# Substitutions in a minibinder against an Rha family transcriptional regulator

The surface covered by the binder took in two neighbouring stretches of the target, an Rha family transcriptional regulator from Alcaligenaceae. One offered a glutamate and exposed backbone, the other aromatic rings flanked by basic side chains. The binder was a helical minibinder of 91 residues.

Target: MHDSKLIDALGGTVEVAELCELTTGAVSQWRINGIPKGWKRFFRSHRPDVYQAWEGSMLPSQTMGPPAAGRNHA

Starting binder: SAEDEEAQAEVEAMSLEDLRAWLAELREGYREAQAFMRQTIRDREAEPARGLAGRRERQRAVDRSRARYQEVAAGILRDIERTKREIARLQ

Folding the sequences together gives this model.
């Protein structure tokens, strides 16, 4: 659910599939199952502005972000 | 790099229990990314291609998918090794 909002912020299922060079079906499954952590790392590196805006909009209890910091940087 | 320093600081702040859970998540993410790339490459290779130009464009799409996977996999593997090193330090 929260990961679905990141996909929307990145431009939607088709755009994310093109960015990742995956099928749209694979990205659609991420909306249900969550984005794998390695791909979130990829998005943080390639679209830091989008990722930081999405990360900053999340409630603390909703974050599954990088280890250690949760929503706050260590 | 700044990203590497941040990632290192993040694992250093984690408990051993959280590091082990994180490592499991990273390994699952690696397997999942690999499976998605394999399926994408299979699908692209199966696309009909019109003549030499079509076959060349299909191969370029396959090459792009493979290169993206290599980039993602390298990032995940760096995270895995960082996490394993910290676990070993704490044991």
């Amino acid at each position: 659910m929260h990961d679905s909002k990141l996909i929307d912020a990145l431009g939607g299922t088709v755009e994310v599939a093109e960015l990742c060079e995956l099928t749209t079906g694979a990205v659609s499954q991420w909306r249900i199952n969550g984005i794998p952590k390695g791909w979130k790392r990829f998005f943080r590196s390639h679209r830091p502005d989008v990722y930081q805006a999405w990360e900053g909009s999340m409630l603390p209890s909703q974050t599954m972000g990088p280890p250690a910091a949760g929503r706050n940087h260590a | 790099s700044a990203e590497d320093e941040e990632a290192q600081a993040e694992v250093e702040a984690m408990s051993l229990e959280d590091l082990r859970a994180w490592l499991a998540e990273l390994r699952e993410g690696y397997r999942e990314a690999q499976a998605f790339m394999r399926q994408t490459i299979r699908d692209r290779e199966a696309e009909p291609a019109r003549g030499l130009a079509g076959r060349r464009e299909r191969q370029r799409a396959v090459d792009r998918s493979r290169a993206r996977y290599q980039e993602v996999a390298a990032g995940i593997l760096r995270d895995i090794e960082r996490t394993k090193r910290e676990i070993a330090r704490l044991q």

All structures and outcomes here were computed, with no experimental check. Each round was built on the best design so far and compared with it.

## Round 1: A33S + S65D

Binder A33 had no steady target contact, and S65 grazed target E21. The predicted effect on the binder's hold: looser. The variant could not be placed with confidence and was dropped. Aspartate may have repelled E21, but neither substitution was tested alone.

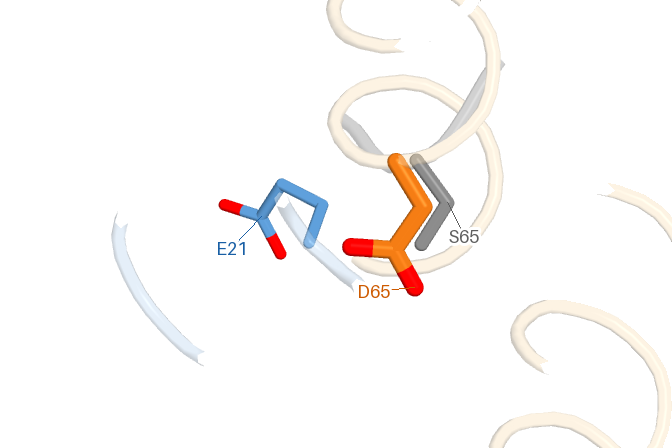
S65D near target E21, overlaid on the earlier pose, with the old side chain gray, the new one orange and the target blue. Dashes in these pictures mark polar contacts in a single prediction; a bond that most other predictions lack is treated as absent in the text.

## Round 2: E32D

Binder E32, in helix 2, rested against target P36. Basically, E32D moved predicted binding nowhere, and it was not kept. The shorter aspartate only brushed P36, so that packing probably contributed little.

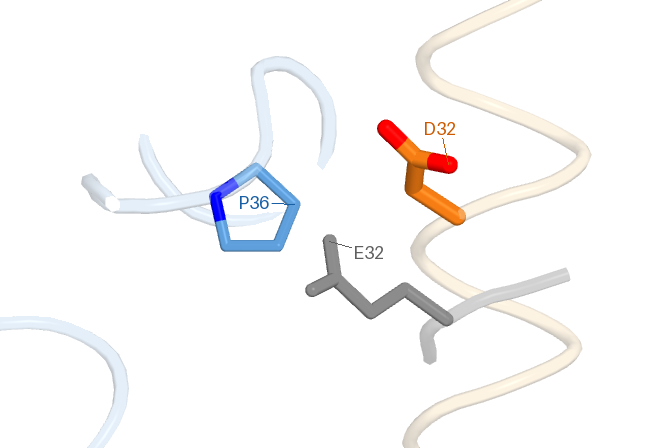
E32D beside target P36.

## Round 3: E3D

Binder E3, in helix 1, lay against target S45. With E3D, the binder was predicted to bind about as well as before. Aspartate made a hydrogen bond to S45 without evident benefit, and E3 stayed.

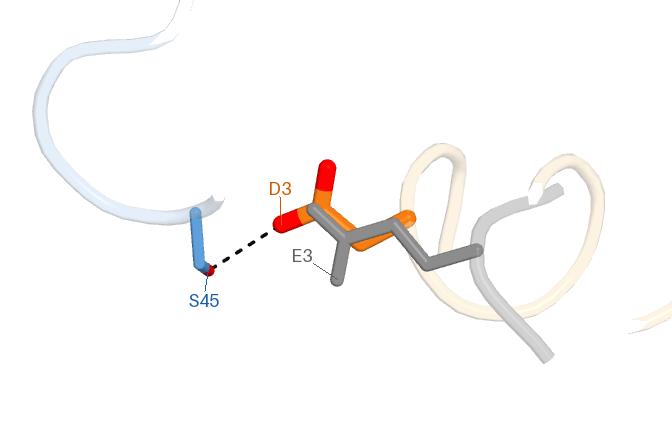
E3D beside target S45.

## Round 4: A33M

Binder A33, in helix 2, made no lasting contact with the target. The modelled hold after A33M was tighter, making this the best design so far. Methionine reached target W39, although binder E71 lost contact with target F42. A long, flexible, nonpolar side chain probably covered ring surface that alanine could not reach.

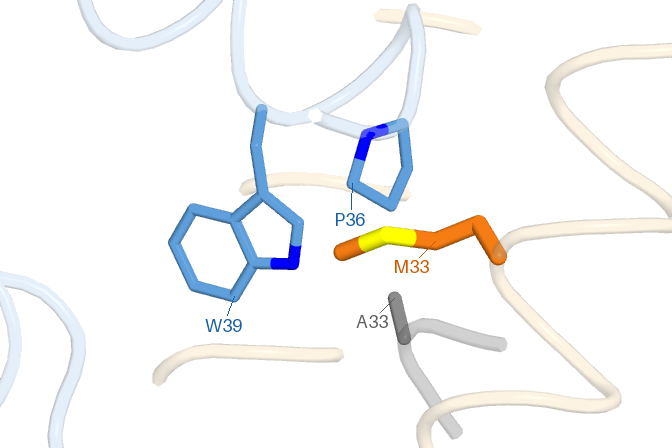
A33M with target P36 and W39.

## Round 5: E10K + R68N

Binder E10 formed a salt bridge with target R44. Binder R68 hydrogen-bonded to the backbone of target L19 and lay against C20, E21, W39 and F42. The pair pushed predicted binding sharply downward and was discarded. No reliable pose emerged. Charge reversal at 10, lost reach at 68, or both could have been responsible.

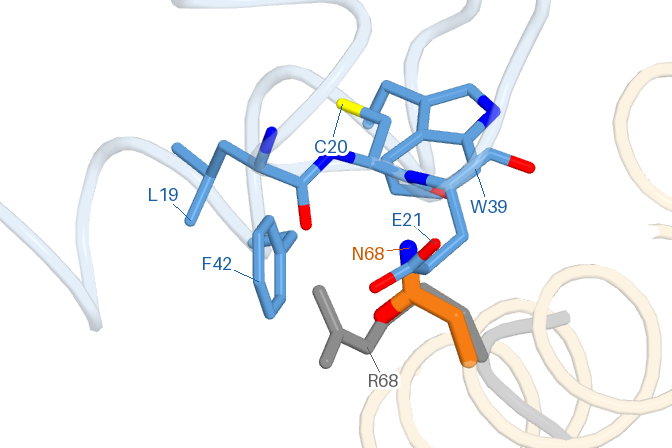
R68N overlaid on the earlier pose, with target L19, C20, E21, W39 and F42.

## Round 6: E47D

Binder E47, in a loop, just reached target T23. With E47D, predicted binding ended up about the same, and E47 was retained. Aspartate made no steady contact, suggesting that the brush with T23 was dispensable.

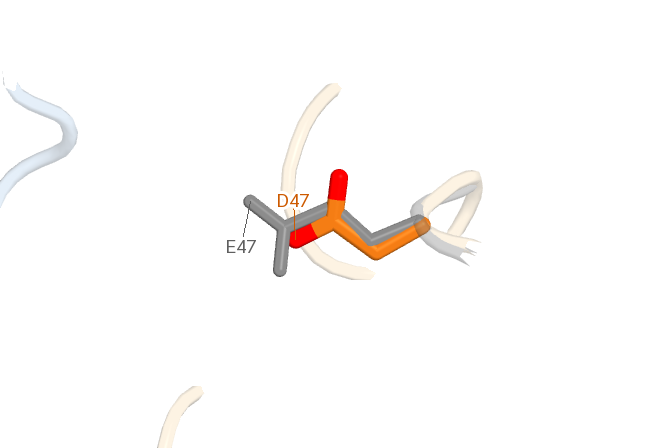
E47D, with the old binder overlaid on the new pose and no target residue close enough to draw.

## Round 7: R64H

Binder R64, in helix 3, leaned on target E21 and formed a salt bridge with it. The predicted hold after R64H was far looser, so R64 stayed. The model found no dependable pose. Histidine, shorter and mostly uncharged, probably could not replace the charge pairing.

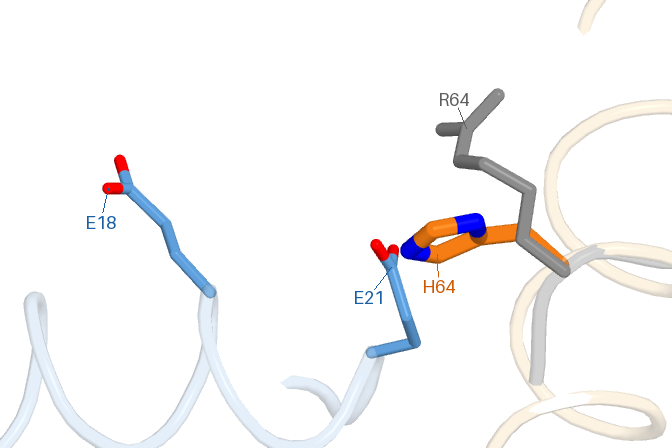
R64H overlaid on the earlier pose, with target E18 and E21.

## Round 8: R64I

The same binder arginine, paired with target E21, was changed to isoleucine. R64I sent predicted binding downward and was set aside. The pose was again uncertain. Isoleucine offers packing but no charge, which also pointed to a need for the salt bridge.

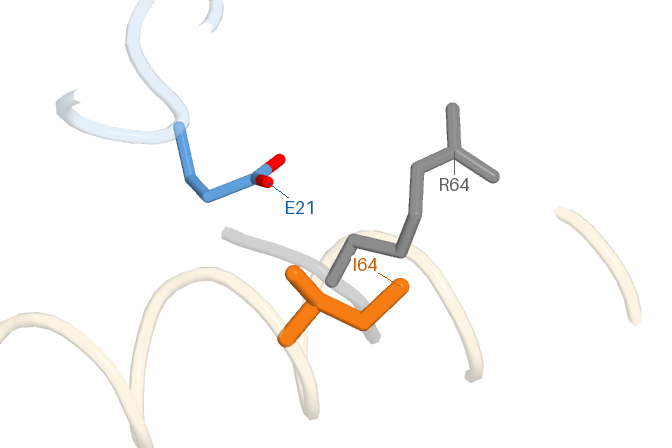
R64I beside target E21.

## Round 9: E25S + E47R

Binder E25 lightly touched target K37, as binder E47 did target T23. The binder ended up binding worse in the prediction, and neither substitution was kept. No trustworthy pose was available to show why. Removing an acid near K37 may have hurt, but E47R could also have contributed.

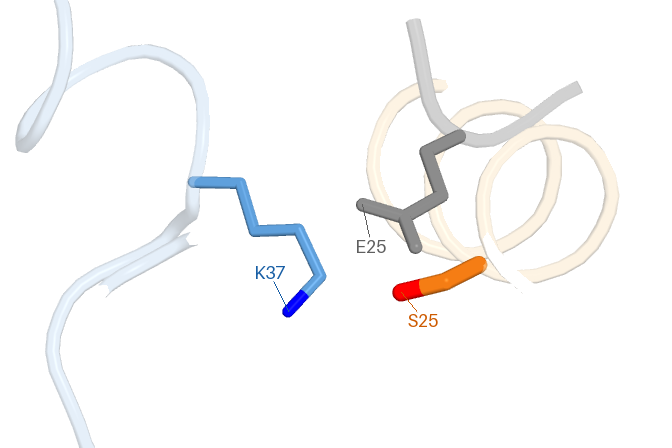
E25S beside target K37.

## Round 10: F36A + E47W

Binder F36 sat against target L22 and W30, while E47 skimmed target T23. The modelled hold was neither tighter nor looser, and the pair was not adopted.

Neither new residue had a steady contact. Binder W22 gained packing against target P67, and binder Y69 against target L22. Binder R44 left target T23 and moved its backbone hydrogen bond from target L22 to E21. These adjustments may have offset the missing phenyl ring.

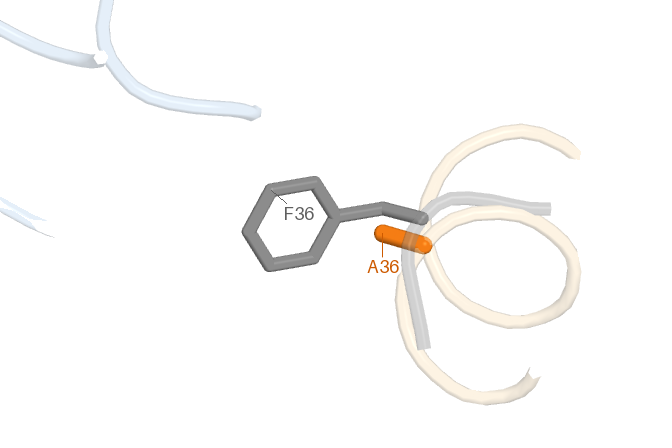
F36A, with the old binder overlaid on the new pose and no target residue within drawing range.

## Round 11: E3D + S65W

In the best design so far, binder E3 hydrogen-bonded to target S45, and binder S65 to the backbone of target E21. Together the substitutions drove predicted binding steeply downward and were dropped. The binder had no confident placement. Since E3D had been neutral on the starting design, S65W was the likelier cause, trading a small hydroxyl for a bulky ring close to the target backbone.

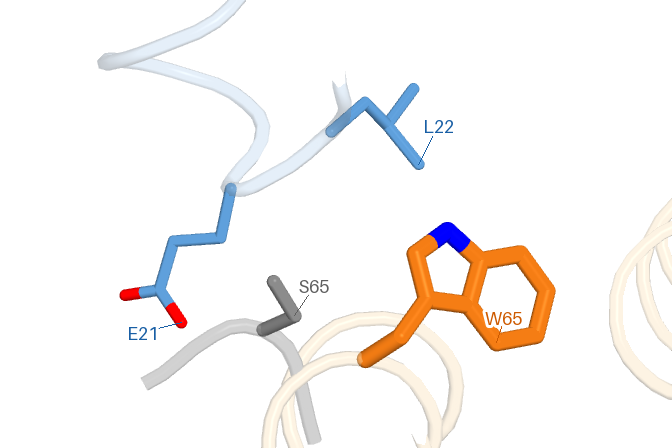
S65W with target E21 and L22.

## Round 12: E47F + I76R

Binder E47 grazed target T23, and I76, in helix 3, rested on target G38. This binder was predicted to bind far worse and was not carried forward. Its pose was unresolved. Arginine may have crowded G38 or repelled the basic residues around it, though the effect of E47F was not separated.

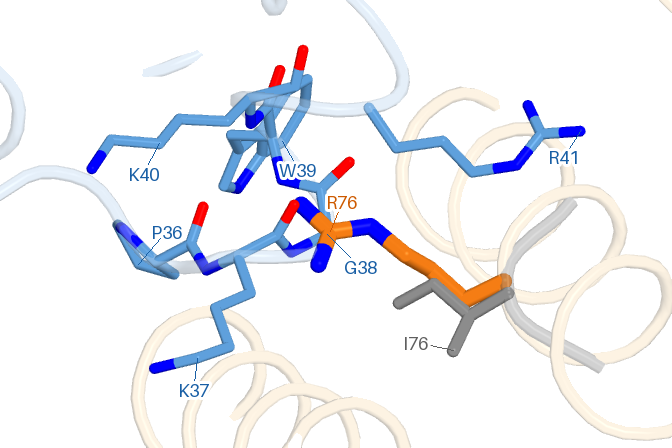
I76R overlaid on the earlier pose, with target P36, K37, G38, W39, K40 and R41.

## Round 13: M33Q + R68A

Binder M33 covered target W39, and R68 spanned from the target's L19 backbone to W39 and F42. The predicted effect on the hold: much looser. The variant lacked a reliable pose and was discarded. Both substitutions plausibly disturbed packing around W39, one by adding polarity and the other by removing most of a side chain.

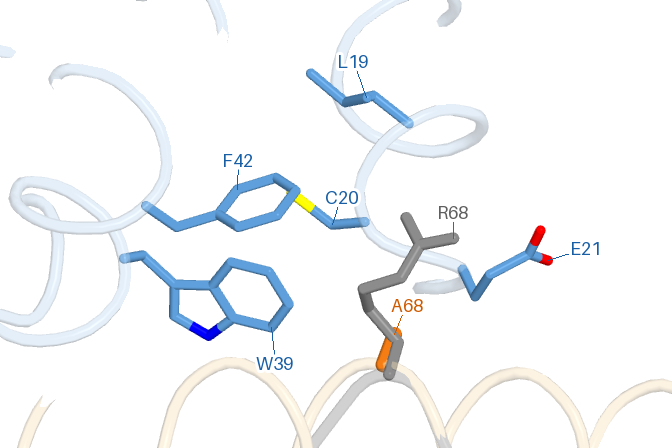
R68A overlaid on the earlier pose, with target L19, C20, E21, W39 and F42.

## Round 14: R64P + R68M

Binder R64 paired with target E21, and R68 bonded to the target's L19 backbone beside the aromatic rings. The pair pushed predicted binding far downward, so both arginines stayed. No credible pose was found. Proline removes the charge and tends to disrupt helices, while methionine cannot donate arginine's hydrogen bond; either could have mattered.

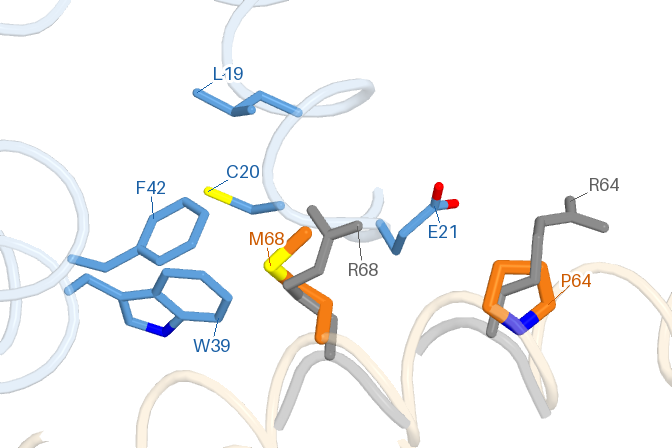
R64P + R68M overlaid on the earlier pose, with target L19, C20, E21, W39 and F42.

## Round 15: F36E + A46G

Binder F36 lay against target L22 and W30, and A46, in helix 2, had no regular target contact. The binder ended up with far better predicted binding and became the best design so far.

E36 only brushed target L22, W30, P36 and W39, and G46 still made no steady contact. Binder Y69 settled against target L22 and W39, while binder R44 lost its contacts with target L22 and T23. Removing the phenyl ring may have made room for Y69, but Y69 had also reached L22 in round 10 without a gain. The contacts did not fully explain the result, and neither substitution could be credited alone.

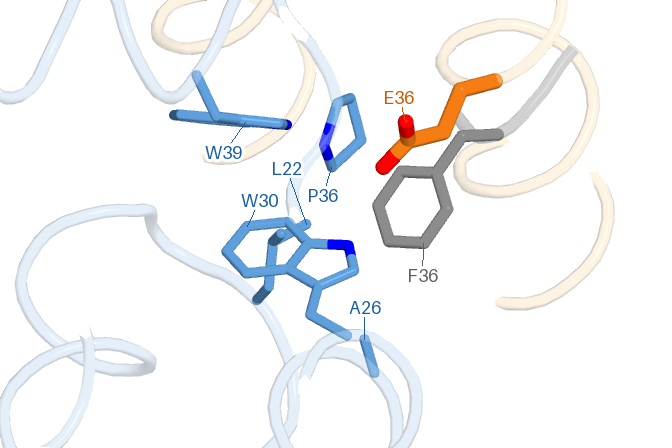
F36E with target L22, A26, W30, P36 and W39.

## Round 16: G29T + Q70E

Neither binder G29, in helix 2, nor Q70, in helix 3, touched the target consistently. The modelled hold after both substitutions was far tighter, and this became the best design so far. T29 packed against target K37, E70 made no steady contact, and binder I76 lost touch with target G38. Threonine may have filled a gap and steadied the helix, while glutamate may have suited the target's basic patch from a distance. Their shares were not separated.

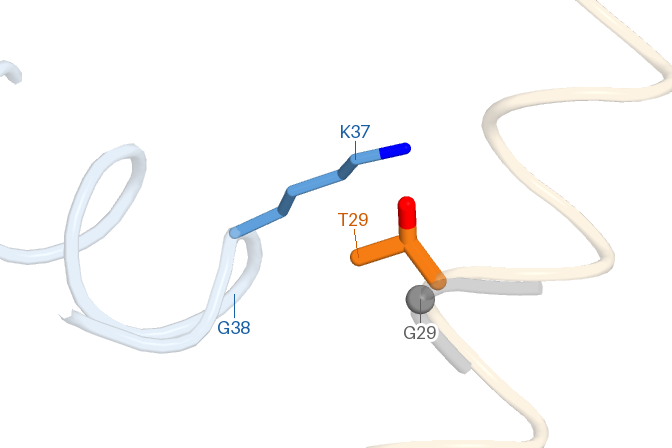
G29T with target K37 and G38.

## Round 17: T29Q + R64K

Binder T29 rested on target K37, and R64 held its salt bridge with target E21. The pair moved predicted binding sharply downward and was not kept. Q29 still touched K37 and K64 still touched E21, but the salt bridge was gone, as was a hydrogen bond from the binder's G75 backbone to target R41. Lysine may have lacked arginine's reach and geometry, although T29Q could have shared the blame.

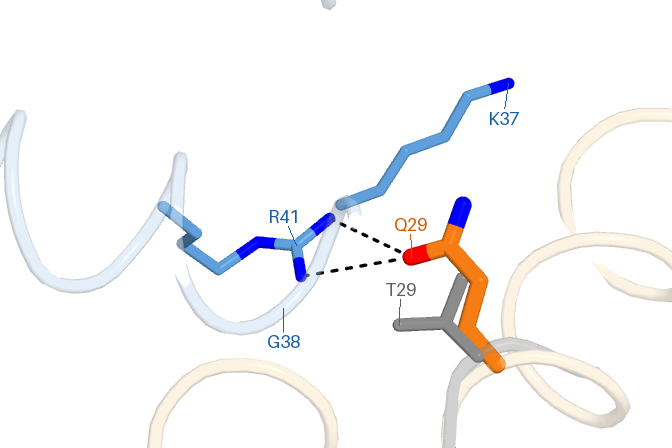
T29Q with target K37, G38 and R41.

## The final design

The best design overall came from round 16 and carried G29T + A33M + F36E + A46G + Q70E. It had a confidently modelled interface and far better predicted binding than the start.

Final binder: SAEDEEAQAEVEAMSLEDLRAWLAELRETYREMQAEMRQTIRDREGEPARGLAGRRERQRAVDRSRARYEEVAAGILRDIERTKREIARLQ

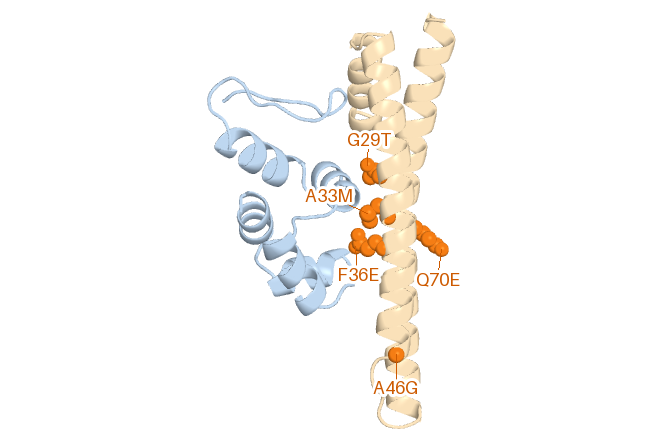
The final complex, with the target pale blue, the binder pale orange and side chains differing from the start as orange spheres.

## What this target wants from a binder

The predictions favored arginine at binder 64, salt-bridged to target E21, and at 68, bonded to the target's L19 backbone and lying across W39 and F42. Every variant replacing either was predicted to bind worse, though only position 64 was tested alone. A small serine at binder 65 suited the backbone of target E21.

Around target W39, the predictions favored nonpolar packing from binder M33, supported by Y69 and V72. Binder 36 did not need an aromatic ring: in the final model, its glutamate hydrogen-bonded to W39. The target's basic side was met by binder E25 and T29 at K37, and by binder D79 and the G75 backbone at R41.

The predictions argued against replacing either arginine and, less certainly because those substitutions came in pairs, against an acid or a bulky ring at binder 65 and arginine at 76. Shortening the acids at binder 3, 32 or 47 made little predicted difference.